# A nanobody against a YHS domain-containing protein

The starting design is a 126-residue nanobody that sits across helices and neighbouring loops of its target, a YHS domain-containing protein from Alphaproteobacteria. All structures and binding effects here are computed estimates that only experiments could confirm.

Target sequence: MNKATLAAAMLIGFASMGTAVPAVAAPVWAGLLGTEAAVGGYDSVSYFTGKPVVGDDRFTAQYKGASFKFANAANLAAFKADPDRYAPQYGGHCAWAAANNYRFAGDPKVWKIVDGKLYLNYNRDVQVKWERDIPGLVKKGDINWTTLGR

Starting nanobody: QVQLVESGGGLVQAGGSLRLSCAASGNISKFYDYGWYRQTPGSQRELVATIFLSGSSNAGNTNYVDSVKGRFTISGDNAKNTVYLQMSSLKPEDTAVYYCNLDQFYLSDRTTNSYWGQGTQVTVSS

In silico complex, binder last:
């Protein structure tokens, strides 16, 4: 990982207080410095049973430049077999923000499965906004993510 | 502190048009959206339209509830800190008090601050 990622991650923190420097465009949100586990350390497979849990450092996989943690060996194996199925859409960034062509971090506790896909949102207020038109906002987010996700 | 003042409501015949305005004053964050909501007696306030803006652009992403798509247009003017709702092809069921909303997003602590106007009455006669 180059030094620019570290500097951009620090500036992301200051950008939320009005600074204009954009975040480094990482496909998976892994914290301000890009050094944190994906999905805030939650087991991304566990969402699909409706009961998300925090992952364990013993069960990890690398995917799109980020470390994913899992609660057990079975979930790790499931993820490795089909990571696109179990990884959150938009790399765990806020789905409502993606639909509005911006990158906000998603909150691992603010989530929904729609058509077999995992979405996170910035907070519960934003989740409510997103839930008003999931099909339309997913369509916009999918289009926008072809650029935002690079 | 943000204050919102709506104007442009009134009585109009079915099929007619009105333009609502909402002027915002105070400190507006870098990321925000305006919303127009409406409420009839005995019902909860319902969303009509939103426009998501940033401090860098007048062009914002809009969203509408199905019942107003094609008839209502939300737009913003950052130079005036004002958001508009152009309402056309009005129907008696559009009769309501219309409220302006501003939601401000603070990325550092994942909070949202909401501000509301006093509302403006729109009455559509058959």
């Amino acid at each position: 990982m180059n030094k620019a990622t570290l500097a951009a991650a620090m500036l992301i923190g200051f950008a939320s207080m009005g600074t204009a420097v954009p975040a480094v465009a990482a496909p998976v949100w892994a914290g301000l410095l890009g050094t944190e586990a994906a999905v805030g350390g939650y087991d991304s497979v566990s969402y699909f049973t409706g009961k998300p849990v925090v992952g364990d450092d013993r069960f990890t996989a690398q995917y799109k430049g980020a470390s994913f943690k899992f609660a057990n060996a079975a979930n790790l194996a499931a993820f490795k077999a089909d990571p696109d199925r179990y990884a959150p859409q938009y790399g765990g960034h806020c789905a409502w923000a993606a639909a509005n062509n911006y990158r906000f971090a998603g909150d691992p506790k603010v989530w929904k499965i729609v058509d077999g896909k995992l979405y996170l949102n910035y907070n519960r207020d934003v989740q409510v906004k997103w839930e008003r038109d999931i099909p339309g906002l997913v369509k916009k987010g999918d289009i926008n993510w072809t650029t935002l996700g690079r | 502190q943000v204050q919102l003042v709506e104007s442009g409501g009134g009585l109009v015949q079915a099929g007619g048009s009105l333009r609502l305005s909402c002027a915002a004053s105070g400190n507006i964050s870098k990321f925000y959206d305006y919303g127009w909501y409406r409420q009839t007696p005995g019902s909860q306030r319902e969303l009509v339209a939103t426009i998501f803006l940033s401090g860098s652009s007048n062009a914002g992403n809009t969203n509408y509830v199905d019942s107003v798509k094609g008839r209502f247009t939300i737009s913003g003017d950052n130079a005036k800190n004002t958001v508009y709702l152009q309402m056309s092809s009005l129907k008696p069921e559009d009769t309501a008090v219309y409220y302006c909303n501003l939601d401000q997003f603070y990325l550092s602590d994942r909070t949202t601050n909401s501000y509301w106007g006093q509302g403006t009455q729109v009455t559509v006669s058959s």

Residues are numbered sequentially along each chain, not by an antibody scheme. The nanobody's F31 in CDR1 and F52 in CDR2 rest against the target's Y102 and F104, while its D33 and D103 form salt bridges with the target's K129. CDR3 runs along the target's Y122 and N123, and the framework reaches the target's N100, R132 and K140.

Every replacement is made in the nanobody, and each design is compared with the parent sequence, meaning the best one so far.

## The CDR loops across the target's face

What happens with F to Y at position 31 and L to P at position 107? The design outperforms the starting sequence in silico and becomes the parent. Y31 keeps the ring contacts with the target's Y102 and F104. P107 in CDR3 stays against the target's F104, trading contact with Y122 for a backbone hydrogen bond to A105, while the nanobody's Y37 loses its hydrogen bond to the target's R132. Proline may steady the loop, but either replacement could be responsible.

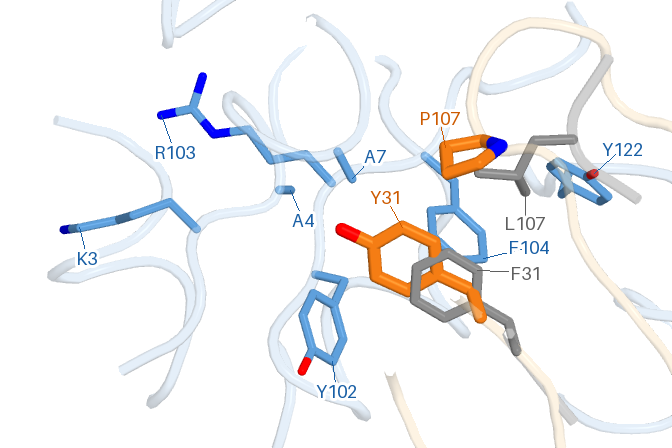
F to Y at position 31 and L to P at position 107 near target Y102, F104 and Y122, with old side chains gray, new ones orange and target residues blue. Each close-up shows one of several predicted models, with close polar atoms joined by dashes; a bond that most other predictions lack is treated as absent in the text.

How does F to L at position 52 fare alongside T to F at position 112? It underperforms badly in silico, and no reliable binding arrangement emerges. In the parent, F52 lies against the target's W96, N100, Y102 and F104, and T112 in CDR3 hydrogen-bonds to its N123. Leucine offers less flat surface and phenylalanine has no hydroxyl, so both are suspects.

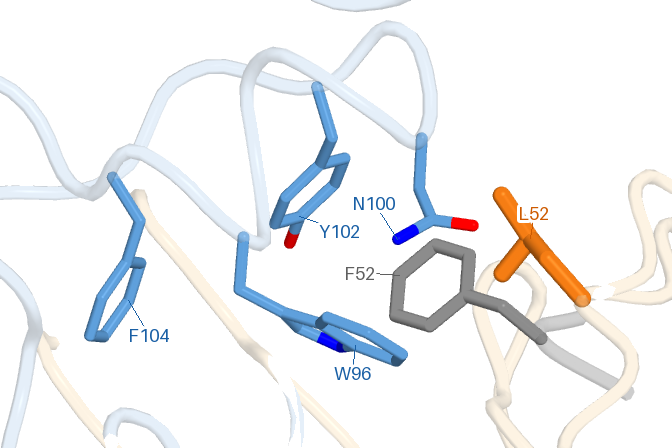
F to L at position 52, with target W96, N100, Y102 and F104.

Suppose we make Y to K at position 106 and T to R at position 112? This design falls far below the parent in silico, with its placement left uncertain. Y106 hydrogen-bonds to the target's Y122 through its backbone, which lysine could also do. One possibility is that the added positive charges suit a site containing the target's K129 poorly.

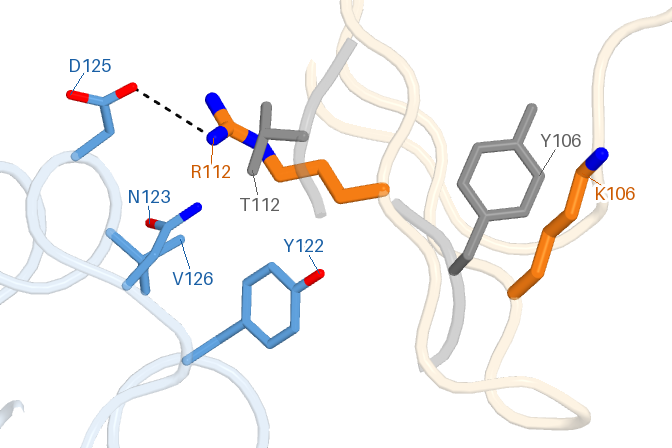
Y to K at position 106 and T to R at position 112, with target Y122, N123, D125 and V126.

What about D to A at position 33, on its own? In silico it underperforms by a wide margin and cannot be placed dependably. D33 touches the target's W96 and pairs with its K129. Alanine removes the carboxylate, suggesting that this charge pair helps hold the complex together.

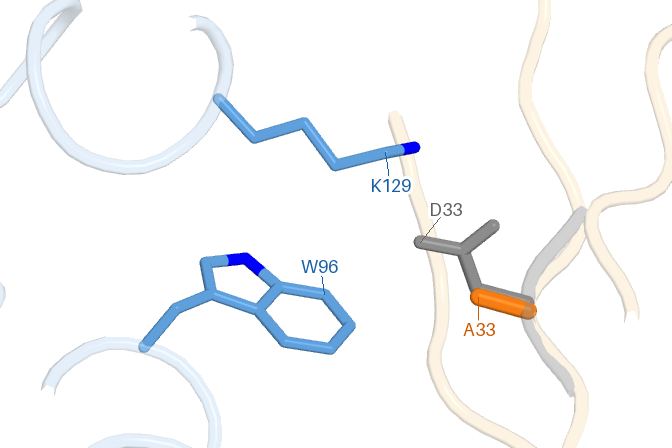
D to A at position 33, laid onto the parent's pose, with target W96 and K129.

Where do P to L at position 107 and R to G at position 110 take us? The pair strongly underperforms in silico and yields no trustworthy complex. The parent's R110 lies along the target's A105, D107 and Y122 and hydrogen-bonds to the backbone of G106. Glycine removes that side chain just as the loop loses its proline, which may leave CDR3 too flexible.

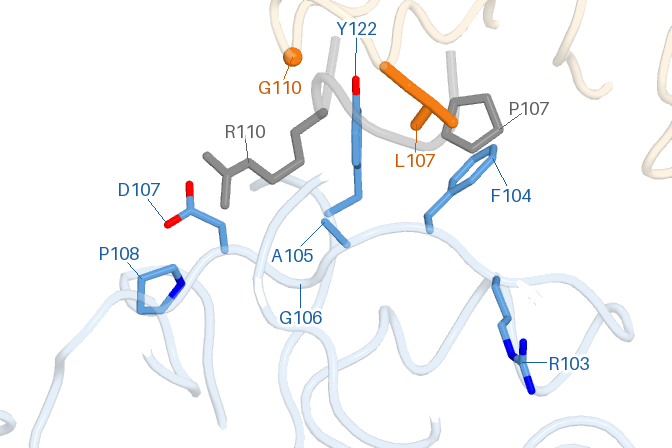
P to L at position 107 and R to G at position 110, with target F104, A105, G106, D107 and Y122.

## Around the target's Y102, F104 and Y122

What follows from S to A at position 54 and T to S at position 111? This design outperforms the parent in silico, and both replacements are carried forward. A54 in CDR2 gives up a hydrogen bond to the target's Y102 but still touches it, and S111 in CDR3 keeps the backbone hydrogen bond to the target's Y122. Elsewhere, the nanobody's Y37 regains its bond to the target's R132, and its R110 gains one to the backbone of the target's Y122. Smaller side chains may let the surfaces settle together, though neither replacement is tested alone.

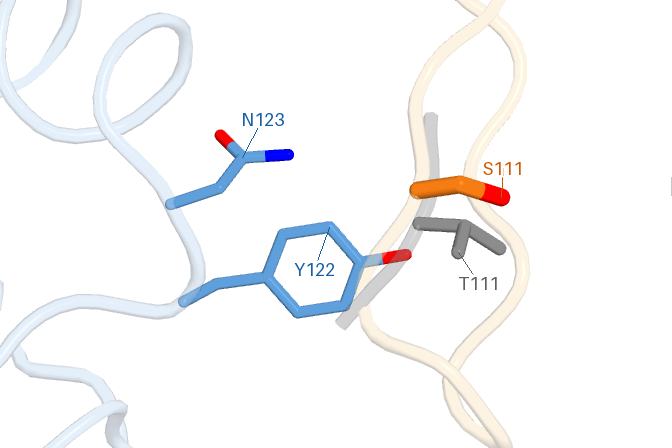
T to S at position 111, with target Y122 and N123.

How do Y to Q at position 31 and F to D at position 105 compare? They underperform severely in silico, leaving the binding geometry unresolved. Y31 rests on the target's Y102 and F104, while F105 in CDR3 nestles among its W96, Y122, V126 and K129. Both rings become polar groups, and aspartate would probably be costly to bury in such greasy surroundings, even near a lysine.

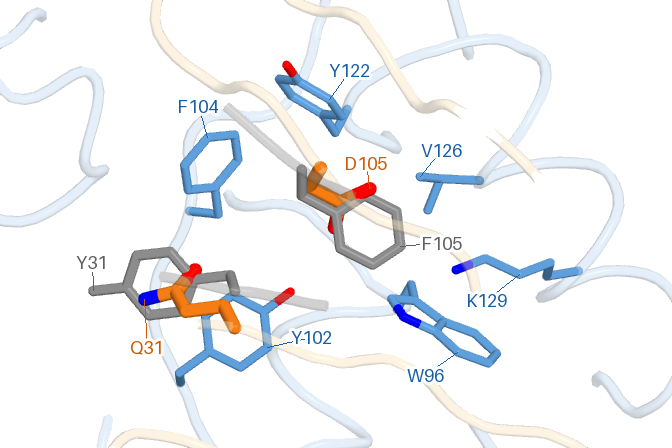
Y to Q at position 31 and F to D at position 105, with target W96, Y102, F104, Y122, V126 and K129.

And Y to R at position 31 alone? The result is a large underperformance in silico, without a convincing docked structure. A flexible, charged side chain appears to be a poor substitute for a ring against the target's Y102 and F104.

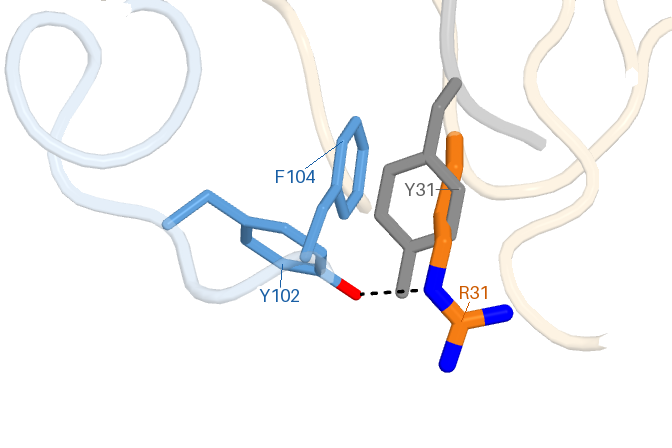
Y to R at position 31, with target Y102 and F104.

What do we get from F to M at position 105 with P to F at position 107? Measured against the parent in silico, the design greatly underperforms. M105 keeps contact with the target's K129 but lets go of W96, Y122 and V126. F107 still touches the target's F104 and adds contact and a backbone hydrogen bond with Y122, while the nanobody's R110 loses its bond to that residue's backbone. The gains at 107 may not repay the emptied space at 105, although losing proline could also matter.

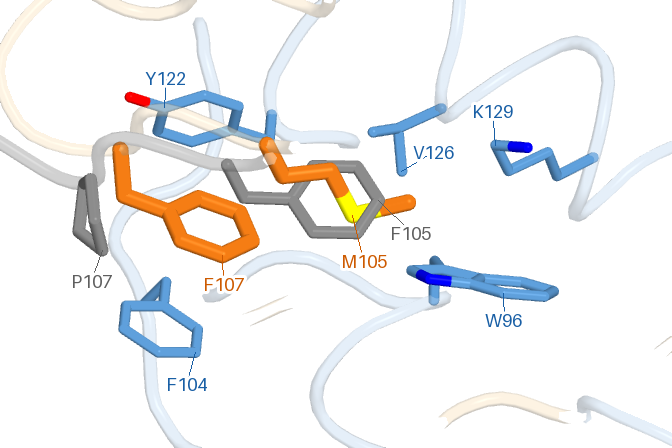
F to M at position 105 and P to F at position 107, with target W96, F104, Y122, V126 and K129.

What does F to I at position 52 do by itself? It underperforms heavily in silico. I52 reaches the target's N100 and Y102 but no longer W96 or F104. The nanobody's Y32 gains a backbone hydrogen bond to the target's Y102, but other contacts slip, and its D66 comes close to the target's like-charged D133. Hydrophobicity alone seems insufficient where a broad ring can span the patch.

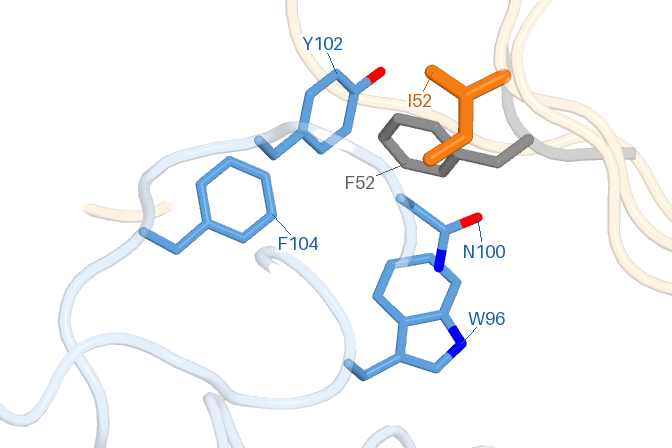
F to I at position 52, with target W96, N100, Y102 and F104.

How does P to S at position 107 turn out? It underperforms in silico, though more moderately. Proline rests against the target's F104, whereas serine only grazes Y122, and the nanobody's R110 loses its hydrogen bond to the backbone of the target's Y122. Proline plausibly supplies both a nonpolar contact and a useful loop shape.

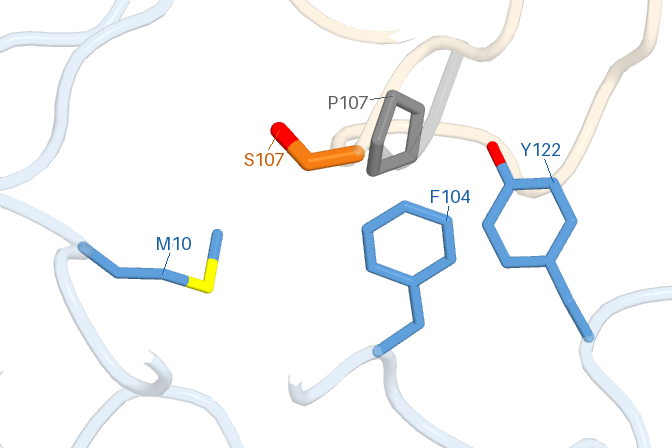
P to S at position 107, with target F104 and Y122.

## CDR1 opposite the target's W96 and K129

What comes of D to Y at position 33? The design underperforms sharply in silico, and no credible complex is found. A ring might seem a good neighbour for the target's W96, but tyrosine is bulky and cannot form aspartate's salt bridge with K129.

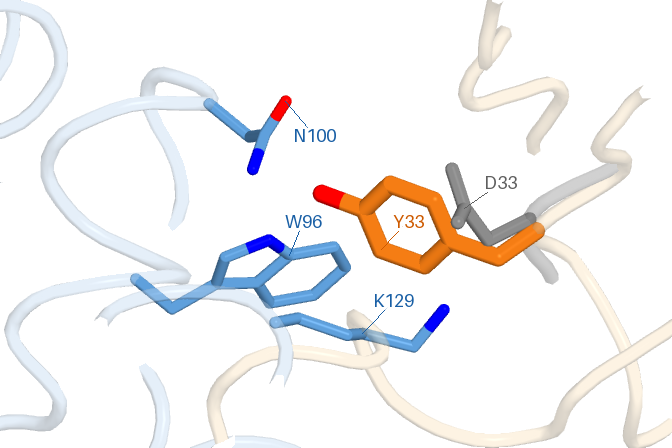
D to Y at position 33, laid onto the parent's pose, with target W96, N100 and K129.

And D to E at position 33? This one outperforms the parent in silico by a wide margin and takes its place. E33 keeps the salt bridge with the target's K129 while giving up contact with W96. The nanobody's N61 gains a hydrogen bond to the target's N100, but its F52 loses the target's F104 and its T62 loses K140. Glutamate's extra carbon may let the charges pair more comfortably, though the contacts alone do not explain so large a gain.

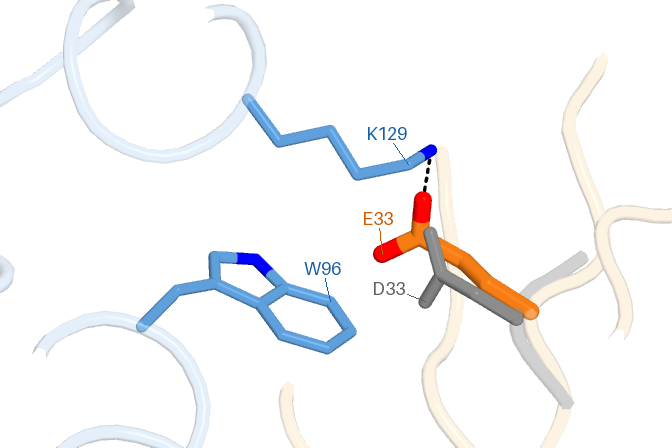
D to E at position 33, with target W96 and K129.

## CDR3 and its CDR1 neighbours

What is the effect of F to I at position 105 with S to W at position 108? In silico, the design underperforms drastically. The nanobody shifts, with I105 touching the target's W96, F104 and Y122 but leaving V126 and K129. Position 108 previously has no lasting contact, and its tryptophan now meets the target's A8 and I12, near the start of the chain. That new hydrophobic contact evidently does not make up for the other changes.

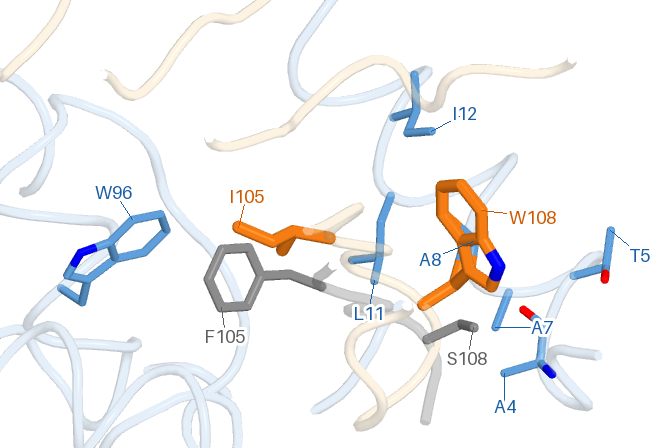
F to I at position 105 and S to W at position 108, with target A8, I12 and W96.

How does E to D at position 33 perform with R to W at position 110? It lands far below the parent in silico, with no dependable placement. The first replacement undoes the earlier gain opposite the target's K129. The second removes R110's salt bridge with the target's D107 and puts a bulky ring beside Y122. Since earlier designs dock with D33, tryptophan probably adds a penalty of its own.

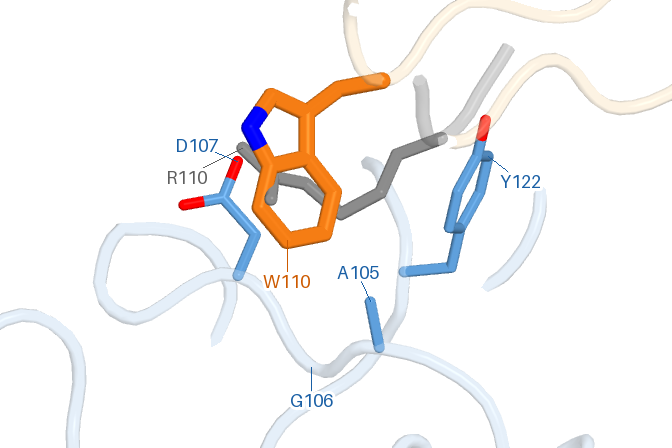
R to W at position 110, with target A105, G106, D107 and Y122.

What about R to N at position 110 and T to I at position 112? The design roughly matches the parent in silico and is not carried forward. N110 loses the salt bridge with the target's D107 but hydrogen-bonds to the backbone of A105 and Y122, keeping its own backbone bond to N123. I112 exchanges a hydrogen bond with the target's N123 for contact with Y122. Gains and losses appear to balance, so neither original side chain is indispensable.

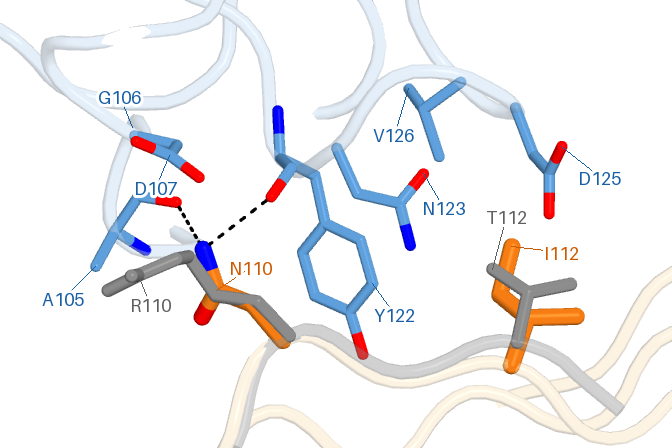
R to N at position 110 and T to I at position 112, with target A105, D107, Y122 and N123.

Where do Y to M at position 31 and P to L at position 107 leave us? The design underperforms substantially in silico. Yet M31 still touches the target's Y102 and F104, and L107 keeps F104 while adding Y122. The contacts do not explain the drop, which may reflect the loss of ring stacking, loop rigidity or both.

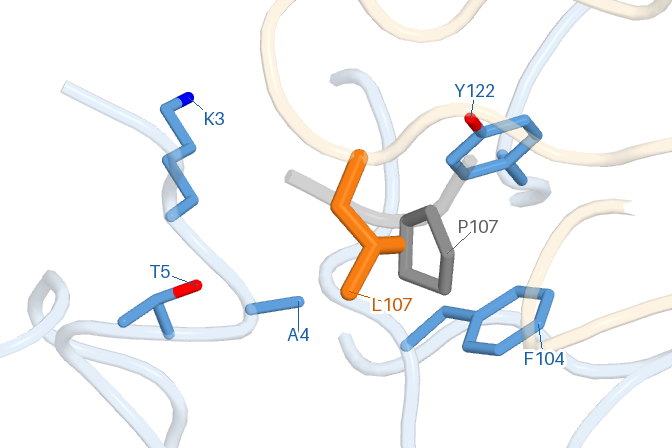
P to L at position 107, with target F104 and Y122.

What happens when Y to R at position 31 is joined by E to Y at position 33? The combination underperforms steeply in silico, and its position on the target is unresolved. It removes both the ring against the target's Y102 and F104 and the acid paired with K129. Arginine at 31 and tyrosine at 33 each fare poorly alone in earlier parents, so both probably contribute.

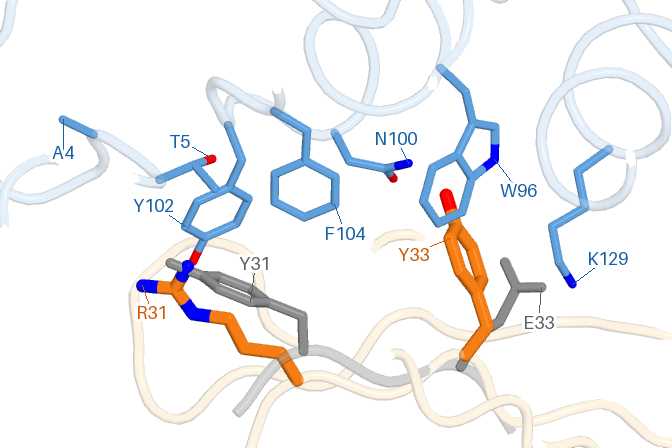
Y to R at position 31 and E to Y at position 33, laid onto the parent's pose, with target W96, Y102, F104 and K129.

## What this target wants from a binder

The best design overall carries Y31, E33, A54, P107 and S111. It far outperforms the starting nanobody in silico, and its interface is predicted with confidence.

Final nanobody: QVQLVESGGGLVQAGGSLRLSCAASGNISKYYEYGWYRQTPGSQRELVATIFLAGSSNAGNTNYVDSVKGRFTISGDNAKNTVYLQMSSLKPEDTAVYYCNLDQFYPSDRSTNSYWGQGTQVTVSS

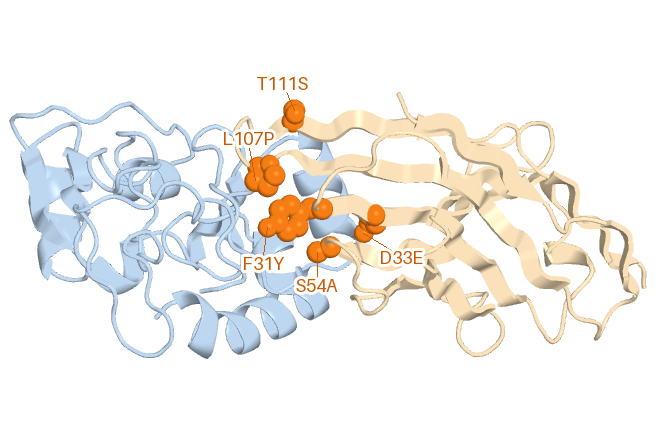
The whole final complex, with the target pale blue, the nanobody pale orange and the side chains that differ from the start as orange spheres.

The predictions favor an acid at nanobody position 33, preferably glutamate, which joins D103 in pairing with the target's K129. They favor aromatic rings at 31, against the target's Y102 and F104, and at 52, against its W96, N100 and Y102. Phenylalanine also looks best at 105, among the target's W96, Y122, V126 and K129, although it is only ever replaced alongside another residue.

In CDR3, the predictions favor proline at 107 beside the target's F104, with backbone hydrogen bonds from the rest of the loop to the target's Y122 and N123. Small side chains suit nanobody positions 54 and 111 when introduced together. Position 110 appears to want a hydrogen-bonding side chain, either arginine or, with isoleucine at 112, asparagine.

The clearest things to avoid are an uncharged residue at 33, arginine at 31, a branched aliphatic side chain at 52 and serine at 107. Extra hydrophobic contacts from CDR3 do not rescue predicted binding in the designs that also give up a ring at 31 or 105.